# A minibinder against a CHC2 zinc finger protein

The starting design is a 70-residue minibinder in which a short loop joins a first helix to a second. Its target is a CHC2 zinc finger domain-containing protein from Pseudonocardiaceae, and at the outset the modelling cannot say with confidence how one sits on the other. Every structure and effect described here is computed, and none has been confirmed by experiment.

Target sequence: MAPPPPGSPESRDIVDLVGRYTSLVPAGPGAWRGTCPVCGSSAFRVRLFYGTFHCFGCGVAGDGDAFLAAVGLCS

Starting design: GPPSKYMSPAARREQENYLGTAYEAIEEESAAKIKRIIKTIRAVAKAKGWYPERVREVIDFAERLVAEKQ

This is the structural model for those sequences.
């Protein structure tokens, strides 16, 4: 298989994807904390093992595709 | 009361991932932020059609922790 093109988002590594938009700090095995790029809440978590993010400030959550949609709507 | 609604295994997994992550956030946040998290959990659970008993368990935990932190 050819490698993916440069600049393509990789939906498998949610931490890398989300980390492009906000700083993430490790918070245990496969878990990361940060600031929600949509609403600015500190109640924002990323779970590598599940491939998901969750914001408890504004309620956005989902996989990498959901994340890209959420940040795109805010721009 | 109304009967429990069916949820697919995928939808139940989404519910448990969200609520499990919420427990961790609740433990780490101030009372004021936990109160805001409760409002968000209620709104998301309603939109997603999650089981009310599971949501109630998390909210009860959050409310008890708010009382302890104040």
């Amino acid at each position: 298989m050819a490698p993916p093109p440069p600049g393509s988002p990789e939906s498998r590594d949610i931490v890398d994807l989300v980390g492009r938009y906000t700083s993430l700090v490790p918070a245990g095995p496969g878990a990361w904390r940060g600031t929600c790029p949509v609403c600015g809440s500190s109640a924002f978590r990323v779970r590598l093992f599940y491939g998901t993010f969750h914001c408890f400030g504004c309620g956005v959550a989902g996989d990498g595709d959901a994340f890209l949609a959420a940040v795109g709507l805010c721009s | 009361g109304p009967p429990s609604k069916y949820m697919s295994p995928a939808a139940r997994r989404e519910q448990e991932n969200y609520l499990g992550t919420a427990y961790e956030a609740i433990e780490e946040e101030s009372a004021a932020k936990i109160k805001r998290i409760i409002k968000t959990i209620r709104a998301v659970a309603k939109a997603k059609g999650w089981y009310p008993e599971r949501v109630r368990e998390v909210i009860d935990f959050a409310e008890r922790l708010v009382a302890e932190k104040q």

Each step mutates the incumbent, meaning the best design so far, and is judged against it. Mutations are always in the binder.

## Step 1: Ala22Arg and Glu24Asn

This variant is predicted to bind less tightly than the starting design. The first helix gains a positive charge and loses a negative one, but neither design has a reliable placement, so contacts cannot explain the loss. Both mutations are dropped.

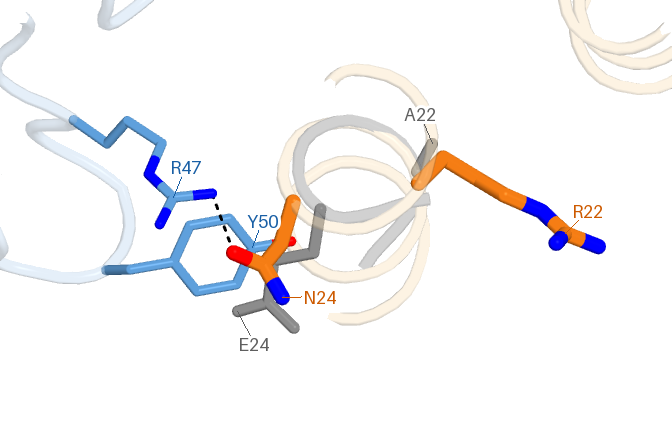
Ala22Arg and Glu24Asn near target Arg47 and Tyr50, with the old binder laid onto the new pose, old side chains in gray, new ones in orange and target residues in blue. Only one of the repeated predictions is pictured each time, with dashes for its possible hydrogen bonds; the discussion ignores those that don't recur across predictions.

## Step 2: Tyr18Asn and Glu28Ser

Of the incumbent and this variant, the better predicted binder is the incumbent, which stays. An aromatic ring and an acid on the first helix give way to small polar groups, and the complex remains too uncertain to interpret.

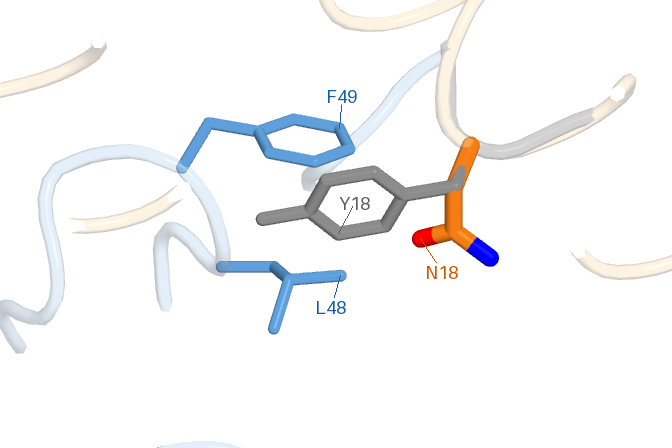
Tyr18Asn with target Leu48 and Phe49, the old binder laid onto the new pose.

## Step 3: Thr40Tyr

Thr40Tyr makes for a worse binder in the prediction and is discarded. A large ring replaces a small hydroxyl-bearing side chain on the second helix without giving the binder a definite seat.

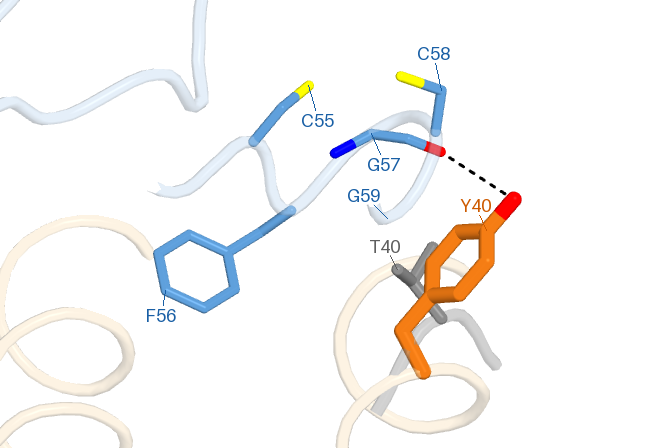
Thr40Tyr beside target residues Cys55 to Gly59.

## Step 4: Glu29Lys

For Glu29Lys, the computed verdict is unfavorable. The mutation reverses a charge in the loop between the helices, with no dependable contacts before or after. Glutamate is retained.

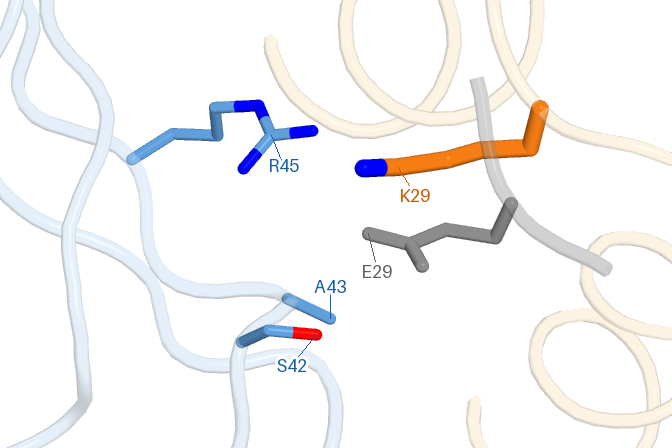
Glu29Lys with target Ser42, Ala43 and Arg45.

## Step 5: Glu29Asp

If Glu29Asp were made, binding would be expected to suffer. Aspartate keeps the charge but is one methylene shorter. With lysine also disfavored, both charge and reach may matter, though no trustworthy pose supports that inference. The starting design stands.

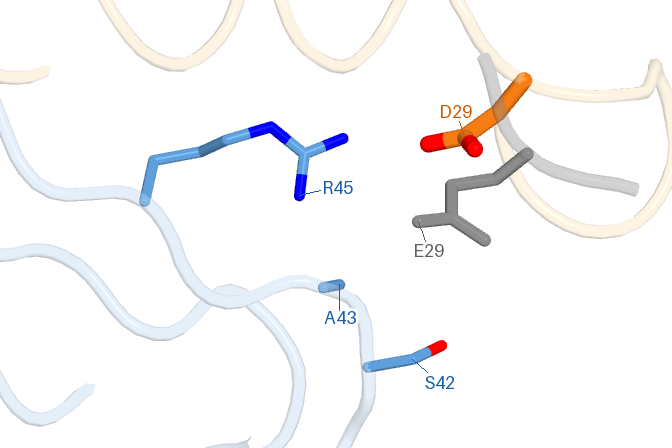
Glu29Asp with target Ser42, Ala43 and Arg45.

## Step 6: Ala25Val

Applied to the incumbent, Ala25Val is predicted to favor binding. The binder now takes a well-defined position, with Val25 on its first helix resting against target Ala43, Arg45 and Phe56. Valine's two extra methyl groups plausibly fill a space among these side chains that alanine is too small to occupy. The variant becomes the incumbent.

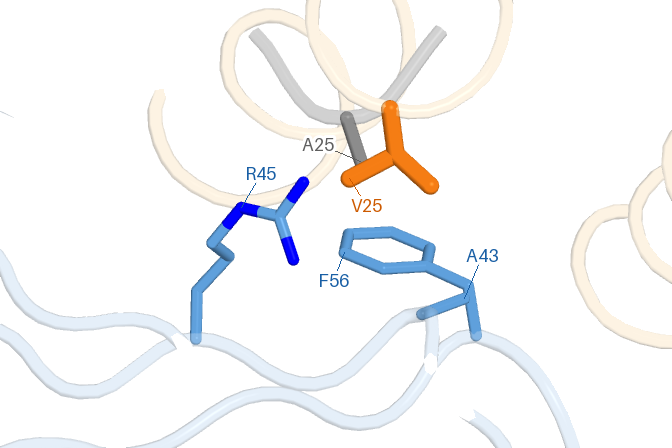
Ala25Val among target Ala43, Arg45 and Phe56.

## Step 7: Asn17His and Ala22Trp

The modelled complex is far weaker with these mutations, and both are rejected. In the incumbent, binder Asn17 only grazes target Tyr50, Thr52 and His54, while binder Ala22 lies against target Phe56. The variant loses its defined placement. Tryptophan may be too bulky to fit where alanine meets the ring, but its effect cannot be separated from that of the histidine.

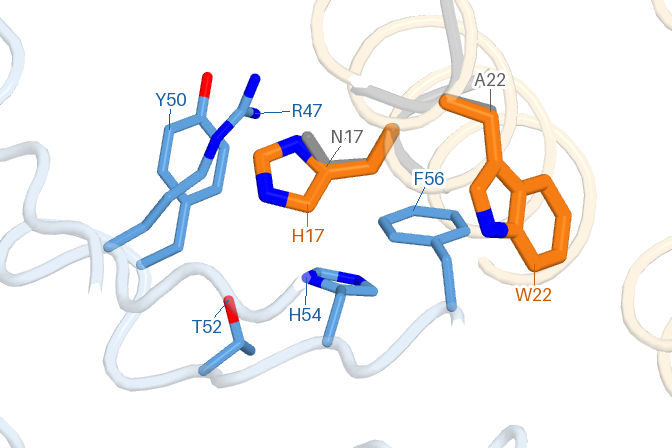
Asn17His and Ala22Trp laid onto the earlier pose, with target Arg47, Tyr50, Thr52, His54 and Phe56.

## Step 8: Asn17Leu and Ile37Thr

Between this variant and the incumbent, the prediction prefers the variant. Binder Leu17 packs against target Tyr50, which asparagine only brushed, and an aromatic ring is a natural partner for an aliphatic side chain. On the second helix, Thr37 keeps the contact that isoleucine made with target Phe56. The new packing may explain the gain, although neither mutation is tested alone. Both carry forward.

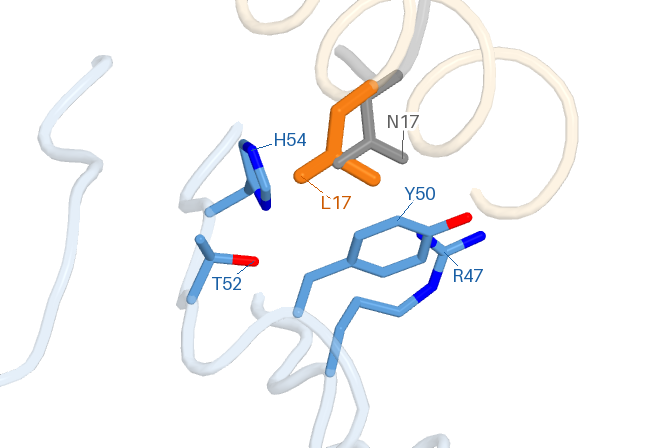
Asn17Leu with target Arg47, Tyr50, Thr52 and His54.

## Step 9: Leu17Trp and Thr40Tyr

Together these make for a far worse predicted binder, and neither is kept. In the incumbent, Leu17 meets target Tyr50, while Thr40 leans on target Phe56 and hydrogen-bonds to the backbone of that residue and Gly57. With two large aromatics, no reliable pose remains. Tyrosine also fared poorly in step 3, which suggests limited room so close to the target's main chain.

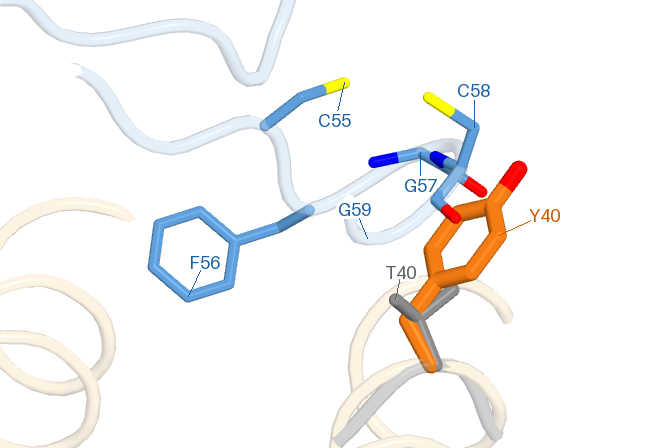
Thr40Tyr laid onto the earlier pose, beside target Cys55 to Gly59.

## Step 10: Leu17Ala, Glu24Asp and Val44Ile

The computed verdict on this trio is strongly unfavorable. The incumbent's Leu17 touches target Tyr50, its Glu24 forms a salt bridge with target Arg47, and its Val44 sits on target Gly59. Shortening the first two could pull them out of reach, while enlarging the third could crowd the glycine. The variant's placement is too uncertain to tell, and the incumbent stays.

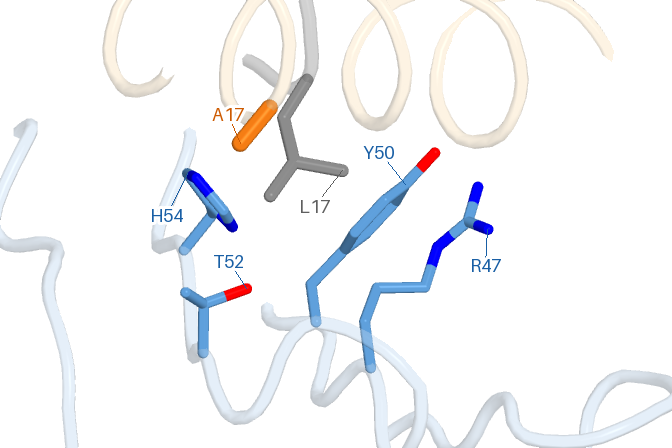
Leu17Ala with target Arg47, Tyr50, Thr52 and His54.

## Step 11: Thr21Val, Glu24Lys and Lys33Arg

With these mutations, binding is expected to be severely compromised. Beforehand, binder Thr21 nestles against target Arg45, His54 and Phe56, binder Glu24 pairs with target Arg47, and binder Lys33 hydrogen-bonds to target Ser42. Afterward the pose is undefined. Repulsion between the new lysine and target Arg47 is one plausible cause, though the other mutations may contribute. All three are dropped.

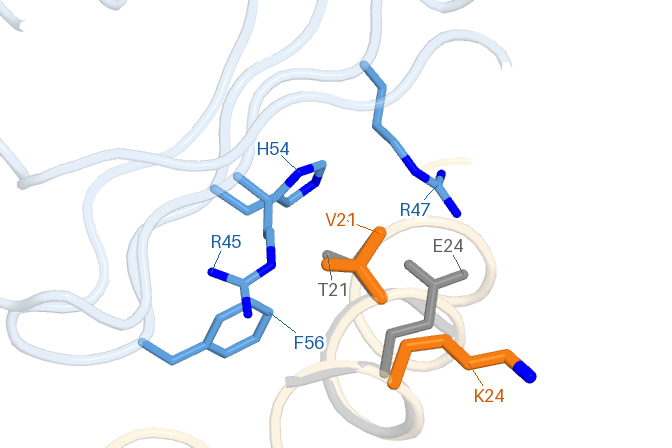
Thr21Val and Glu24Lys laid onto the earlier pose, with target Arg45, Arg47, His54 and Phe56.

## Step 12: Thr40Val

Thr40Val is predicted to be roughly neutral for binding. Valine has threonine's shape without the hydroxyl, so it gives up the hydrogen bonds to the backbone of target Phe56 and Gly57 while packing against both residues. Compact size therefore seems to count for more here than hydrogen bonding. The incumbent is unchanged.

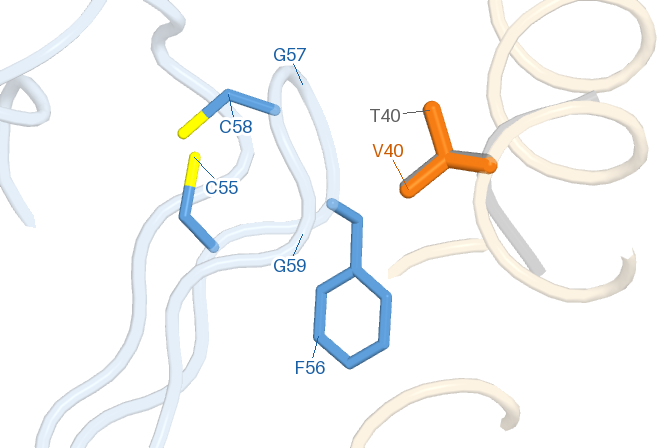
Thr40Val beside target Cys55 to Gly59.

## Step 13: Leu17Asn, Lys33Glu and Thr40Val

This variant is predicted to bind more tightly and becomes the incumbent. The restored Asn17 keeps leucine's contact with target Tyr50 and adds hydrogen bonds to target Arg47 and Thr52, which a hydrocarbon cannot make. Binder Glu33 hydrogen-bonds to target Ser41, where lysine reached Ser42, and Val40 again trades backbone hydrogen bonds for packing on target Phe56 and Gly57.

Unmutated residues change partners too. Binder Glu29 gains a salt bridge with target Arg45, along with a hydrogen bond and packing at target Ser42, while binder Val44 leaves target Gly59. Because Thr40Val alone changed little, the gain probably involves one or both of the other mutations, perhaps through this wider polar network.

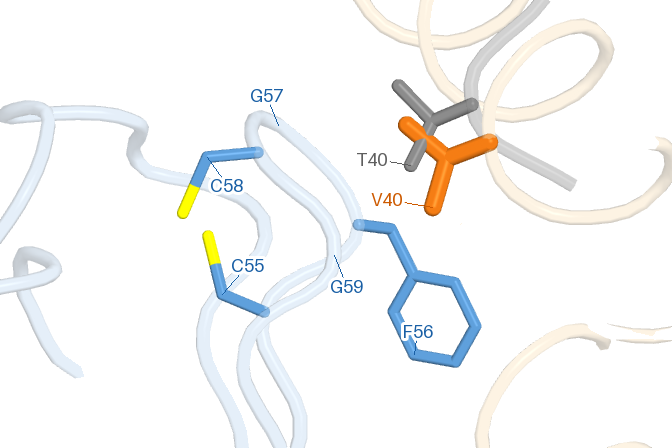
Thr40Val in the triple variant, with target Cys55 to Gly59.

## Step 14: Trp50Phe and Tyr51Asp

Of the incumbent and this variant, the better computed binder is the variant, and both mutations carry forward. They lie in a loop beyond the second helix, and neither position has a persistent contact with the target before or after. The contacts do not explain the gain.

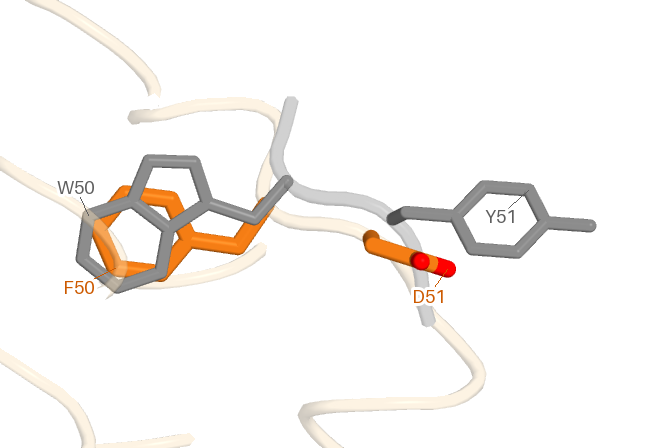
Trp50Phe and Tyr51Asp, with no target residue near enough to be drawn.

## Step 15: Thr21Leu and Glu29Tyr

This pair makes for a much poorer binder in the model and is set aside. The incumbent's Thr21 lies against target Arg45 and Phe56 and hydrogen-bonds to Arg47. Its Glu29 touches target Ala43, hydrogen-bonds to Ser42 and pairs with Arg45. The variant cannot be placed with confidence, possibly because it removes a hydroxyl and a charge while adding bulk at both sites.

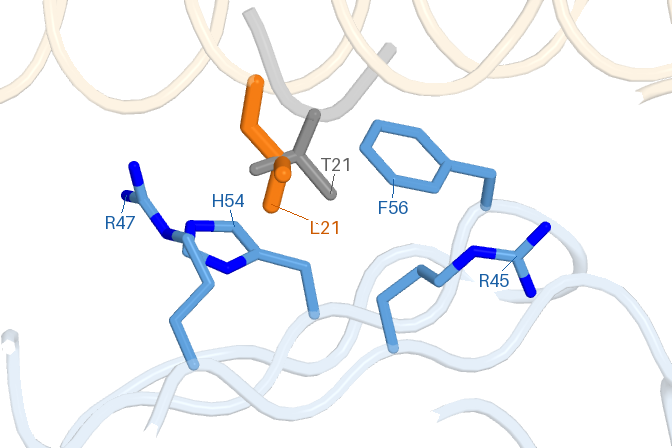
Thr21Leu with target Arg45, Arg47, His54 and Phe56.

## Step 16: Thr21Asn and Glu33Ser

Here the predicted verdict is about neutral, so the incumbent remains. Binder Asn21 hydrogen-bonds to target Arg47 and His54 and packs against Arg47 and Phe56, giving up threonine's contact with Arg45. Meanwhile, binder Asn17 loses its bond to target Arg47, and the short Ser33 loses the bond to target Ser41 and only skims Ala43. Gains and losses may roughly cancel.

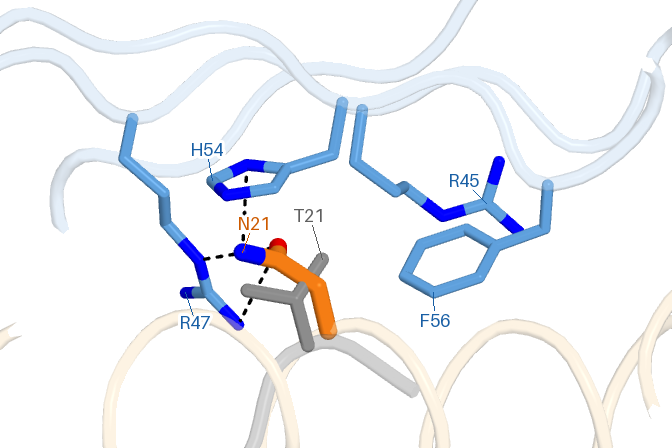
Thr21Asn with target Arg45, Arg47, His54 and Phe56.

## Step 17: Ala22Met, Glu28Lys and Ile41Val

If these mutations were made, binding would be expected to fall sharply. The incumbent's Ala22 and Ile41 meet target Phe56 from different helices, and its Glu28 forms a salt bridge with target Arg45. The variant has no settled pose. Lysine could repel the arginine, and resizing two neighbors of the ring could spoil their fit. None of the three is kept.

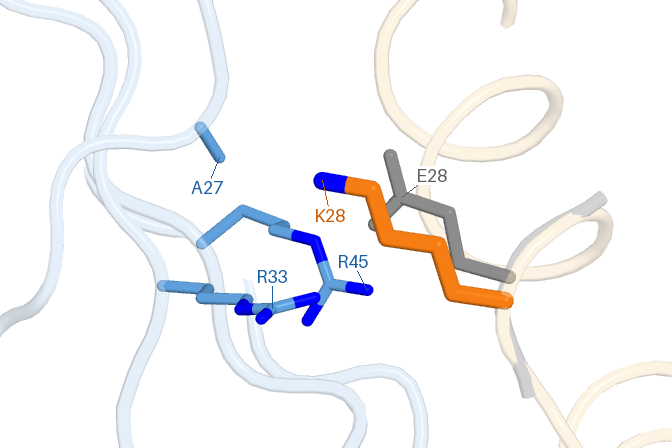
Glu28Lys laid onto the earlier pose, with target Ala27, Arg33 and Arg45.

## The resulting design

The best design overall comes from step 14. It differs from the start by Ala25Val, Lys33Glu, Ile37Thr, Thr40Val, Trp50Phe and Tyr51Asp, and is predicted to bind far better, through a confidently modelled interface.

Final design: GPPSKYMSPAARREQENYLGTAYEVIEEESAAEIKRTIKVIRAVAKAKGFDPERVREVIDFAERLVAEKQ

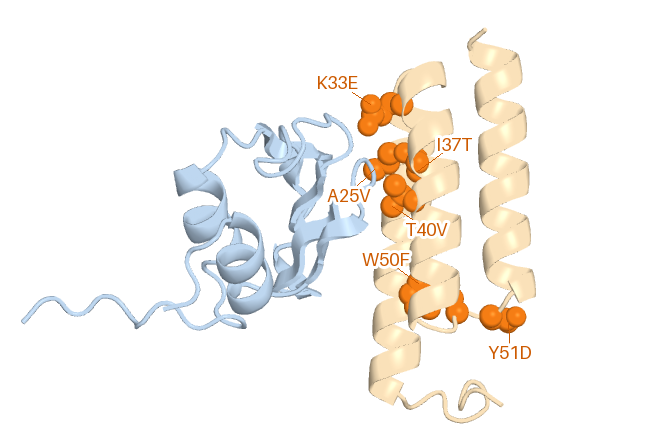
The whole final complex, with the target in pale blue, the binder in pale orange and side chains that differ from the start as orange spheres.

## What the target asks of a binder

The predictions favor two helices that gather around target Phe56, using binder Tyr18, Thr21, Ala22 and Val25 on the first and Thr37, Val40 and Ile41 on the second. Valine at position 25 is the one improvement shown in isolation. Position 40 accepts compact threonine or valine, and position 22 is probably best left small, although its larger replacements always came with other mutations.

Around this core, the favored design is largely polar. Binder Glu28 and Glu29 pair with target Arg45, while binder Glu29 and Glu33 hydrogen-bond to target Ser42 and Ser41, respectively. A small polar side chain at position 21, threonine or asparagine, bonds to target Arg47. At position 17, leucine or asparagine can cover target Tyr50, with asparagine also able to form hydrogen bonds. Binder Arg13 and Arg36 add packing on target Tyr50 and Gly57, respectively.

The predictions disfavor tyrosine at position 40 and shortening Glu29 or reversing its charge. On the less certain evidence of combined mutations, they also argue against aromatic rings at positions 17, 22 and 29, purely nonpolar side chains at 21, and lysine at 24 or 28, where it would face the target's arginines.